Designing an antibody Fv against human beta-defensin 113

Target, human beta-defensin 113: GPSVPQKKTREVAERKRECQLVRGACKPECNSWEYVYYYCNVNPCCAVWEYQKPIINKITSKLHQK

Starting heavy (HC) and light (LC) chains, each numbered sequentially: VH: QVQLVQSGAEVKKPGSSVKVSCKASGYTSTKGRSSWVRQAPGQGLEYLGIILIFVGFTNYNEKFKGRVTITADKSTSTAYMELSSLRSEDTAVYYCARAIPRPKKPMTAGEVWGQGTMVTVSS VL: DVVMTQSPLSLPVTLGQPASISCRSSQSLVDGNGKSLLYWFQQRPGQSPRRLIYEASNRDSGVPDRFSGSGSGTDFTLKISRVEAEDVGVYYCMQNDFKPYTFGQGTKLEIK

Co-folded model of the target and the binder:
């Protein structure tokens, strides 16, 4: 099967920090009320979009230039 | 549908500064990322820097270290790029671009672009 | 900085024929989840860039299906299955893995 390539330590650390700055968490799967901000490394950065309700409150989207 | 509208063209003298604005219209998010790219006449695209609008965190291309300042006003969905100590080689069209957050989809670079702002630096 | 090298730099094509543009990265662009952080943009004469492909092979909404991206790691290709007059412009690849983000030199597509 496919192997996970060796990731650059500095770039990964920067992505994890950026995730924390937007109050996201790097975890294997985002909850239904969360958005994928981008990928920290293996895991997505899961952040609550400005409508943080356990019941899906709204349709929204979030993007980042990489 | 999101559109990015930039401020108008500018003519500047060497040594001065320019500040270009980029306002998002339509639905936007305070957690978006806004980036700036320039294109000198007849040349390719060159990355200047990015801002995480929610927190104001910035990262700049080292080539422009000390001369570029990117800011944002999340209440108006507007990002700004200021380039100081202008030189003739800074003559270019300056573009803003945004990554738009979407449910269950990662944000991806350069999804939406502004119309460009021509900045001419001449004596 | 990561260098992105496009080939060819000039691409004259007969209407209705396929076109292929190569982009090579000086470093592997695969992230930790196996995706390649490589993007393709089209810039028509006098217009802003428009994204065509994200993460190597995903076509943006509204982009005709005659455009496709492929490749992984360091070697990437943008293909147009049947070139139309509206496809005239300059095409850029961009890597979004290593800061600063960098673009290829551009490939000018013209109808011959």
């Amino acid at each position: 099967g496919p192997s996970v390539p060796q990731k650059k330590t500095r770039e990964v650390a920067e992505r994890k920090r950026e995730c924390q700055l937007v109050r996201g968490a790097c975890k294997p799967e985002c909850n239904s009320w969360e958005y994928v901000y981008y990928y920290c490394n293996v895991n997505p950065c899961c952040a609550v979009w400005e409508y943080q309700k356990p019941i899906i409150n709204k349709i929204t989207s979030k993007l980042h230039q990489k | 549908q999101v559109q990015l509208v930039q401020s108008g063209a500018e003519v500047k003298k060497p040594g001065s500064s320019v500040k270009v604005s980029c306002k998002a219209s339509g639905y936007t998010s305070t957690k978006g990322r806004s980036s700036w790219v320039r294109q000198a006449p007849g040349q390719g695209l060159e990355y200047l820097g990015i801002i995480l609008i929610f927190v104001g965190f910035t990262n700049y291309n080292e080539k422009f270290k000390g001369r570029v300042t990117i800011t944002a006003d999340k209440s108006t969905s507007t990002a700004y790029m200021e380039l100081s100590s202008l030189r003739s080689e800074d003559t270019a069209v300056y573009y803003c671009a945004r990554a738009i957050p979407r449910p269950k989809k990662p944000m991806t670079a350069g999804e939406v672009w502004g119309q460009g702002t021509m900045v001419t630096v001449s004596s | 900085d990561v260098v992105m090298t496009q080939s060819p730099l000039s691409l004259p094509v007969t209407l209705g024929q396929p076109a292929s543009i190569s982009c090579r990265s000086s470093q592997s662009l695969v992230d930790g989840n196996g995706k390649s952080l490589l993007y393709w943009f089209q810039q028509r004469p006098g217009q802003s860039p428009r994204r065509l492909i994200y993460e190597a092979s995903n076509r943006d909404s509204g982009v005709p299906d005659r455009f496709s991206g492929s490749g992984s790691g360091t070697d990437f290709t943008l293909k147009i299955s049947r070139v139309e007059a509206e496809d005239v412009g300059v095409y850029y690849c961009m890597q979004n893995d290593f800061k600063p983000y960098t673009f290829g030199q551009g490939t000018k597509l013209e109808i011959k």

However plausible, the structures and binding effects described here are computed predictions, not measurements.

1. Problem: The starting design has no reliable placement on the target, so LC Asp97 in CDR-L3 has no assignable contacts. Does LC D97L sacrifice predicted binding strength? Solution: No, predicted strength is roughly preserved, and the starting sequence remains the working design. The variant also lacks a reliable placement, leaving no contacts to interpret.

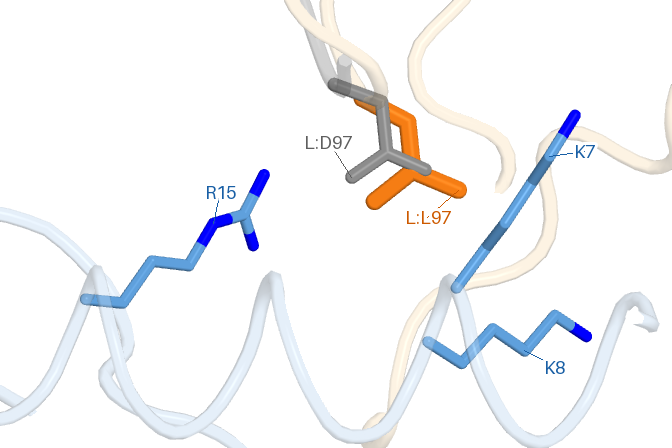
LC D97L is shown with the old side chain in gray, the new one in orange, and target Lys7, Lys8 and Arg15 in blue. In every panel, a dashed line is a polar contact in that particular model; a bond that most other predictions lack is treated as absent in the text.

2. Problem: LC Asp31 in CDR-L1 likewise has no defined partner. Would you keep the LC D31L variant or drop it? Solution: Keep it; predicted binding improves, and it becomes the working design. The antibody now adopts a credible position, with LC Leu31 against target Tyr39. A hydrophobic side chain probably suits that ring better than a carboxylate, which is costly to strip of water.

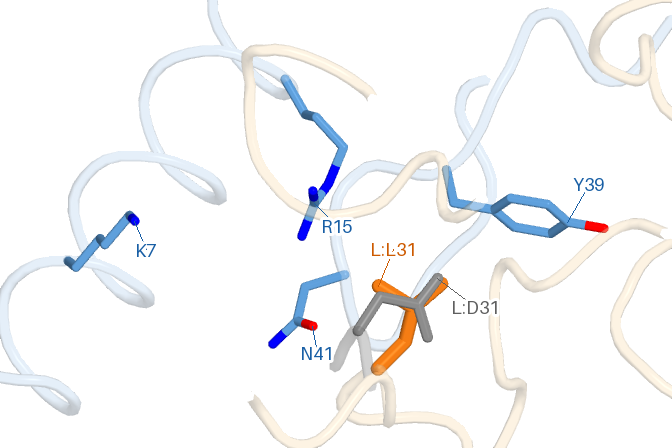
LC D31L is shown with target Lys7, Arg15, Tyr39 and Asn41.

3. Problem: LC Gln27 in CDR-L1 only grazes target Val4. Would LC Q27W likely compromise the antibody's hold on the target? Solution: Unlikely; the predicted hold tightens slightly, and the mutation is kept. LC Trp27 lies against target Lys7, in a helix, where its broad ring may cover the lysine's hydrocarbon stem. Elsewhere, HC Lys31 gains a hydrogen bond to the backbone of target Val48.

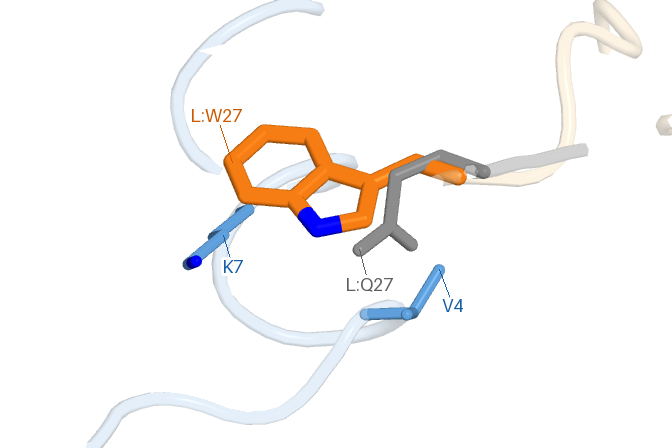
LC Q27W is shown with target Val4 and Lys7.

4. Problem: In the working design, LC Asp97 now forms salt bridges with target Lys8 and Arg15, plus a backbone hydrogen bond to that arginine. Gain, loss or no change from LC D97L in this setting? Solution: A predicted gain, so the mutation carries forward. LC Leu97 merely brushes target Glu11 and Arg15, which does not explain the result. The benefit may come from nearby adjustments: LC Leu31 meets target Asn41, LC Asn33 bonds with it backbone to backbone, and LC Lys99 rests on target Glu11. A previously neutral mutation can matter once its surroundings change.

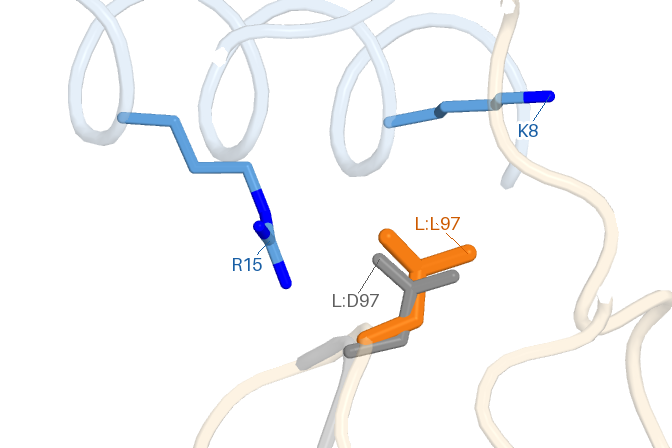
LC D97L is shown with target Lys8 and Arg15.

5. Problem: HC Met107 in CDR-H3 makes backbone-to-backbone hydrogen bonds with target strand residues Val36 and Tyr37 and leans on the latter. True or false: compared with the working design, HC M107W changes predicted binding very little. Solution: True, and methionine stays. HC Trp107 loses those bonds and only skims target Tyr39. New contacts may compensate, as HC Tyr27 meets target Trp49 and Tyr51, and HC Thr28 bonds with the backbone of target Gln52.

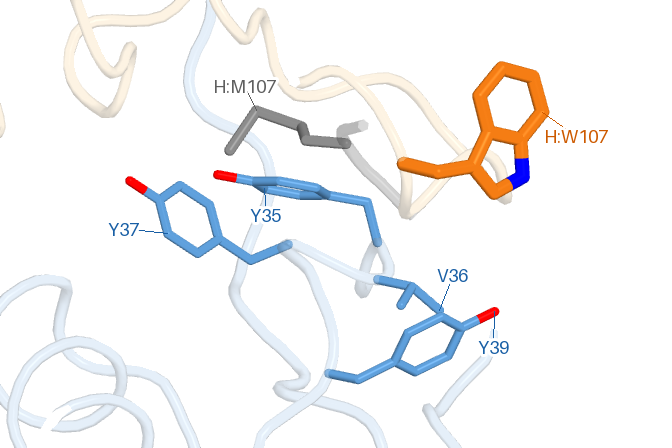
HC M107W is shown with target Tyr35, Val36, Tyr37 and Tyr39.

6. Problem: LC Lys35 in CDR-L1 lies against target Tyr39. Does LC K35Y sacrifice predicted binding strength? Solution: Yes, predicted strength falls sharply, and the variant is discarded. The antibody no longer has a dependable position on the target. A bulky, rigid ring may not fit here, although no contacts are available to confirm that.

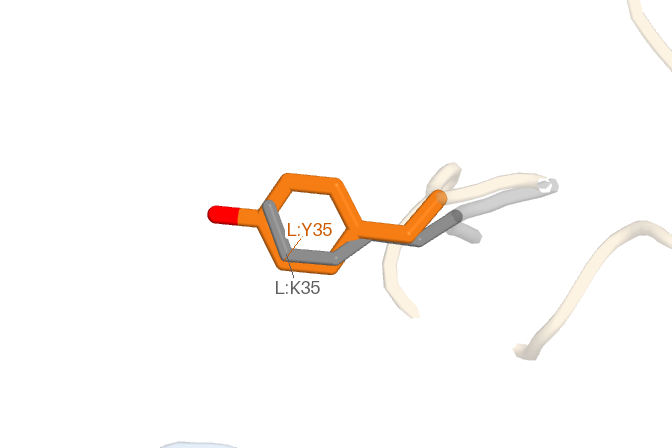
LC K35Y is shown with the previous binder overlaid on the new pose and no target residue near enough to draw.

7. Problem: LC Lys35 therefore still sits against target Tyr39. Would you keep the LC K35I variant or drop it? Solution: Keep it; modelled binding improves, giving a new working design. LC Ile35 retains the tyrosine contact, plausibly supplying nonpolar surface without lysine's charge or an aromatic ring's bulk. HC Phe54 also reaches target Val22 and HC Pro101 meets target Tyr37, while LC Leu31 leaves target Tyr39 and Asn41.

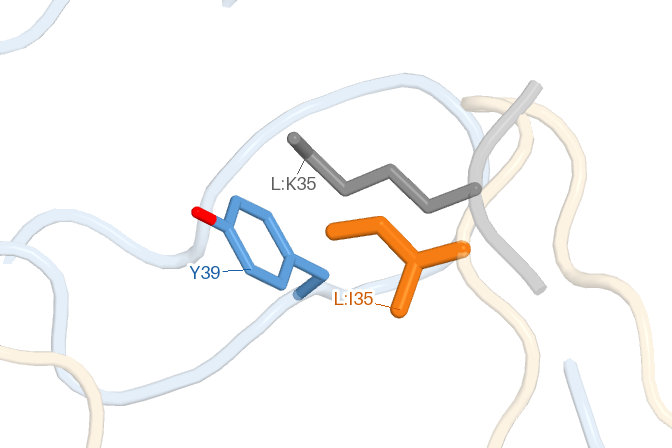
LC K35I is shown with target Tyr39.

8. Problem: HC Arg33 in CDR-H1 forms a salt bridge with target Glu18 and rests on target Tyr38. Would HC R33I likely compromise the antibody's hold? Solution: Yes, the predicted hold weakens, so arginine stays. HC Ile33 contacts target Tyr37 and Tyr38, but the salt bridge disappears, and HC Lys31 and Phe54 lose their packing with target Val22. The added hydrophobic contact apparently cannot repay these losses.

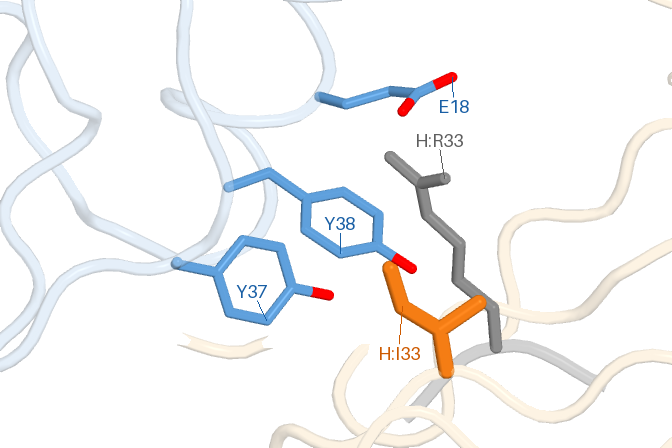
HC R33I is shown with target Glu18, Tyr37 and Tyr38.

9. Problem: LC Val30 in CDR-L1 hydrogen-bonds through its backbone to target Lys8. Gain, loss or no change from LC V30Y? Solution: A large predicted loss, and the variant is dropped. The backbone bond survives, but the antibody shifts, and HC Lys31 trades contacts with target Val22 and Tyr37 for target Tyr35 and Trp49. Compact, nonpolar valine may support a loop shape that tyrosine disturbs.

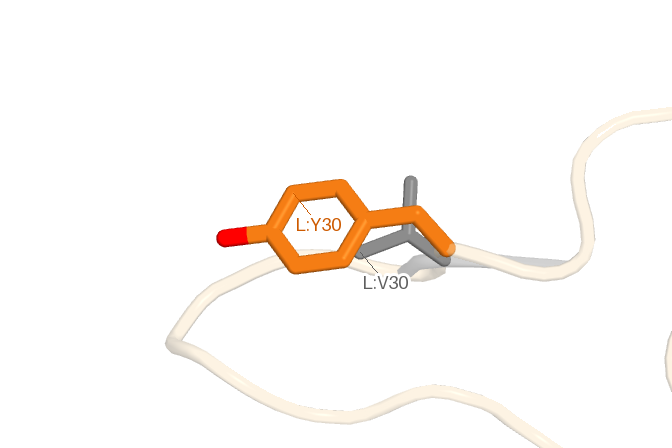
LC V30Y is shown with the previous binder overlaid on the new pose and no target residue within drawing distance.

10. Problem: LC Gly32 in CDR-L1 makes a backbone hydrogen bond to target Asn41. True or false: compared with the working design, LC G32Q changes predicted binding very little. Solution: False; predicted binding deteriorates greatly, and glycine stays. LC Gln32 keeps that bond, adds another to target Asn41, and presses against target Asn41 and Val42, so local contacts do not explain the loss. Perhaps the loop needs glycine's backbone freedom, since distant HC Lys31 again loses its bonds to target Val22 and Tyr37.

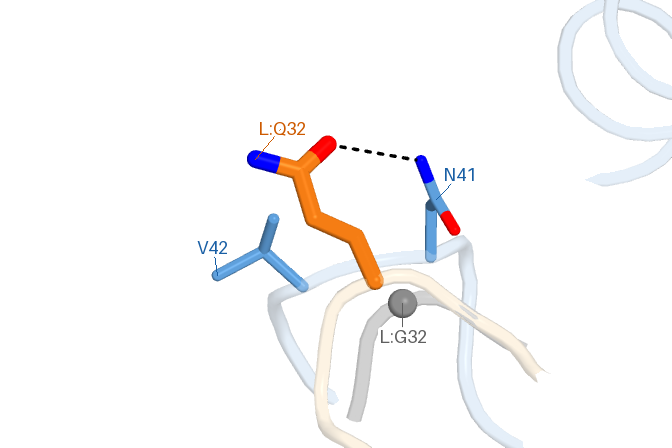
LC G32Q is shown with target Asn41 and Val42.

11. Problem: LC Val30 still offers its backbone to target Lys8. Does LC V30D sacrifice predicted binding strength? Solution: Yes, computed strength declines, and valine is retained. Despite the prospect of pairing with lysine, LC Asp30 makes no lasting target contact, and HC Lys31 loses its bonds to target Val22 and Tyr37. Together with the tyrosine variant, this suggests that a small hydrophobic side chain helps position the loop.

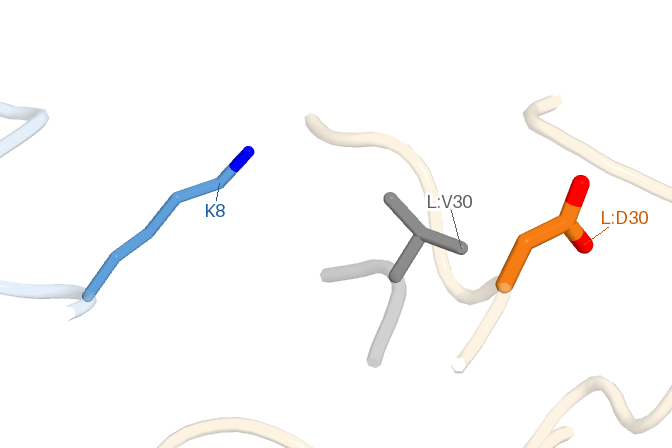
LC V30D is shown with target Lys8.

12. Problem: HC Arg33 remains paired with target Glu18 and in contact with target Tyr38. Would you keep the HC R33Y variant or drop it? Solution: Drop it; predicted binding suffers badly. HC Tyr33 finds no stable partner, and the antibody moves, with HC Lys31 leaving target Val22 for target Trp49 and Glu50. Both replacements at this position remove a long, positive side chain, which may help orient the antibody.

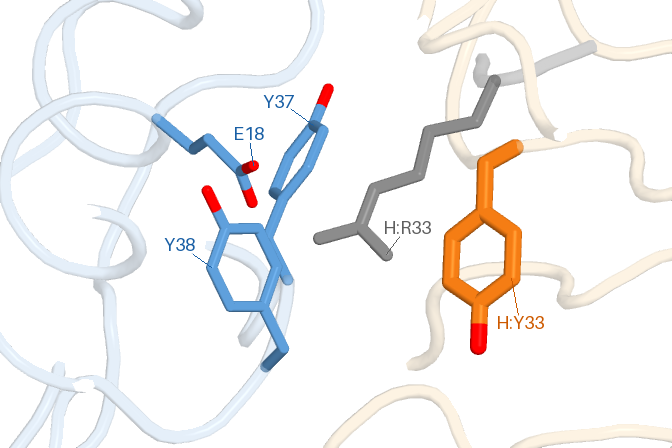
HC R33Y is shown with target Glu18, Tyr37 and Tyr38.

13. Problem: HC Phe57 in CDR-H2 rests on target Leu21, in a helix. Would HC F57D likely compromise the antibody's hold? Solution: Unlikely; the hold is expected to tighten slightly, and the mutation joins the working design. HC Asp57 still contacts target Leu21 and adds a salt bridge with target Arg17. The charge pair probably just outweighs the lost hydrophobic surface.

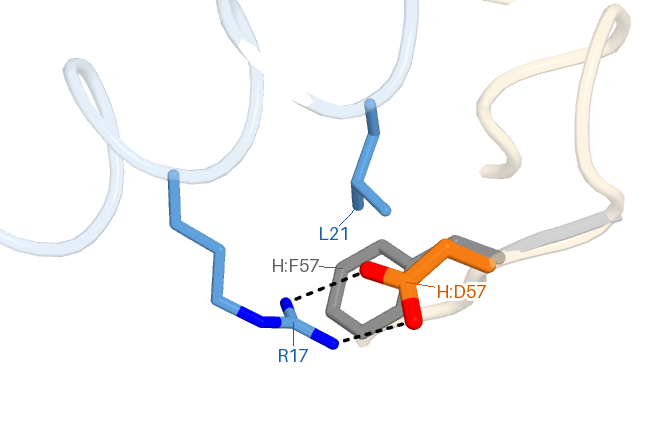
HC F57D is shown with target Arg17 and Leu21.

14. Problem: LC Leu97 in CDR-L3 now makes only glancing contact with target Glu11. Gain, loss or no change from LC L97H? Solution: A large predicted loss, so leucine stays. LC His97 gains a backbone hydrogen bond to target Arg15, but HC Phe54 leaves target Val22 and Arg23, and HC Pro101 leaves target Tyr37. Polar aspartate and histidine both engage the target more directly yet fare worse, suggesting that leucine helps indirectly, through how the loops sit.

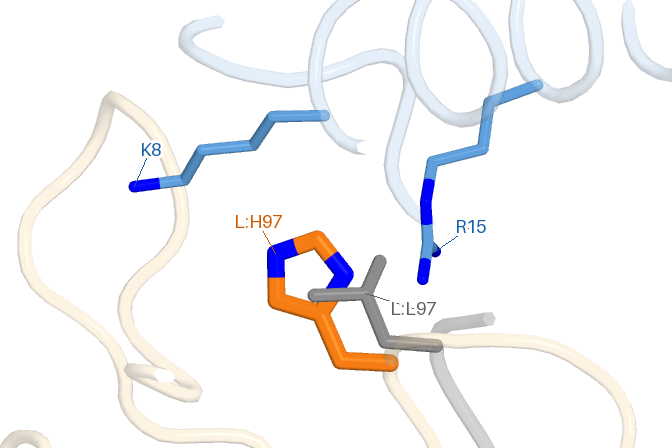
LC L97H is shown with target Lys8 and Arg15.

15. Problem: HC Arg102 in CDR-H3 lightly brushes target Tyr35 and Trp49. True or false: compared with the working design, HC R102F changes predicted binding very little. Solution: False; predicted binding worsens, and arginine is retained. HC Phe102 touches the same rings just as faintly, while HC Phe54 loses target Arg23 and HC Val55 loses target Leu21. The local contacts offer no explanation, though these distant losses may contribute.

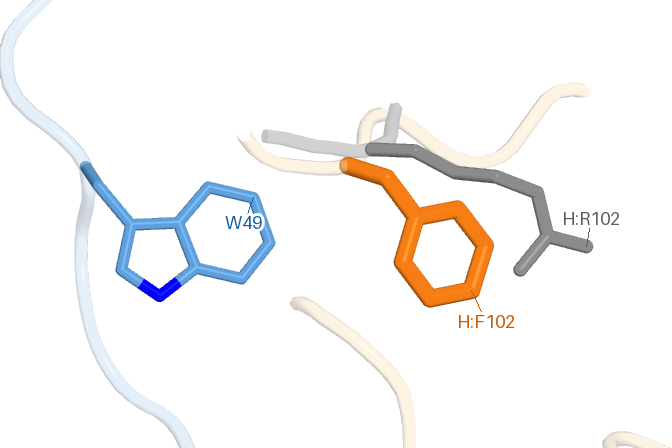
HC R102F is shown with target Trp49.

The best design overall is variant 13, which combines LC Q27W, D31L, K35I and D97L with HC F57D. It is predicted to bind far better than the starting design, with moderate confidence in its modelled interface.

Final sequences: VH: QVQLVQSGAEVKKPGSSVKVSCKASGYTSTKGRSSWVRQAPGQGLEYLGIILIFVGDTNYNEKFKGRVTITADKSTSTAYMELSSLRSEDTAVYYCARAIPRPKKPMTAGEVWGQGTMVTVSS VL: DVVMTQSPLSLPVTLGQPASISCRSSWSLVLGNGISLLYWFQQRPGQSPRRLIYEASNRDSGVPDRFSGSGSGTDFTLKISRVEAEDVGVYYCMQNLFKPYTFGQGTKLEIK

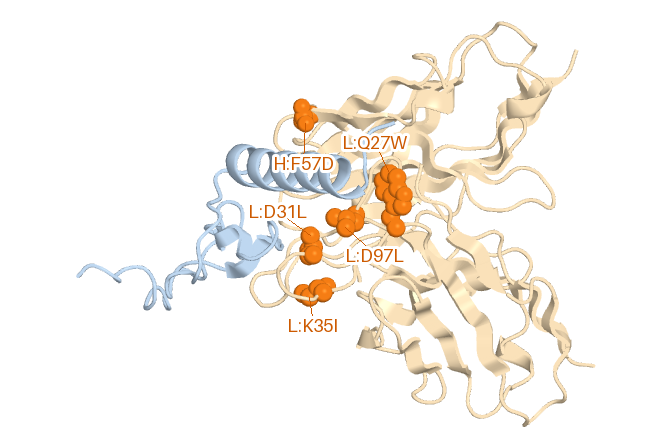
The whole final complex is shown with the target in pale blue, the binder in pale orange, and side chains that differ from the start as orange spheres.

The predictions favor moderately sized nonpolar side chains against the target's aromatic residues: LC Ile35 on target Tyr39, HC Pro101 on target Tyr37 and Trp49, and HC Met107 on target Tyr37 and Tyr38. Backbone hydrogen bonds reinforce this region, from HC Met107 to target Tyr37 and from LC Gly32 and Asn33 to target Asn41.

Along the target's helical parts, they favor aromatic or aliphatic cover, with LC Trp27 and Phe98 on target Lys7, LC Leu31 on target Arg15, and HC Phe54 on target Val22. Opposite charges complete the interface, pairing HC Asp57 with target Arg17, LC Lys99 with target Glu11, and HC Lys31 with target loop residue Glu50.

They also favor retaining LC Val30, Gly32 and Leu97 and HC Arg33 and Arg102, although in the final model HC Arg33 sits near like-charged target Arg15 without its earlier salt bridge. They argue against tyrosine at LC 30, LC 35 or HC 33, against polar residues at LC 30 or LC 97, and against gaining a local contact at the expense of the heavy chain's contacts around target Val22 and Tyr37.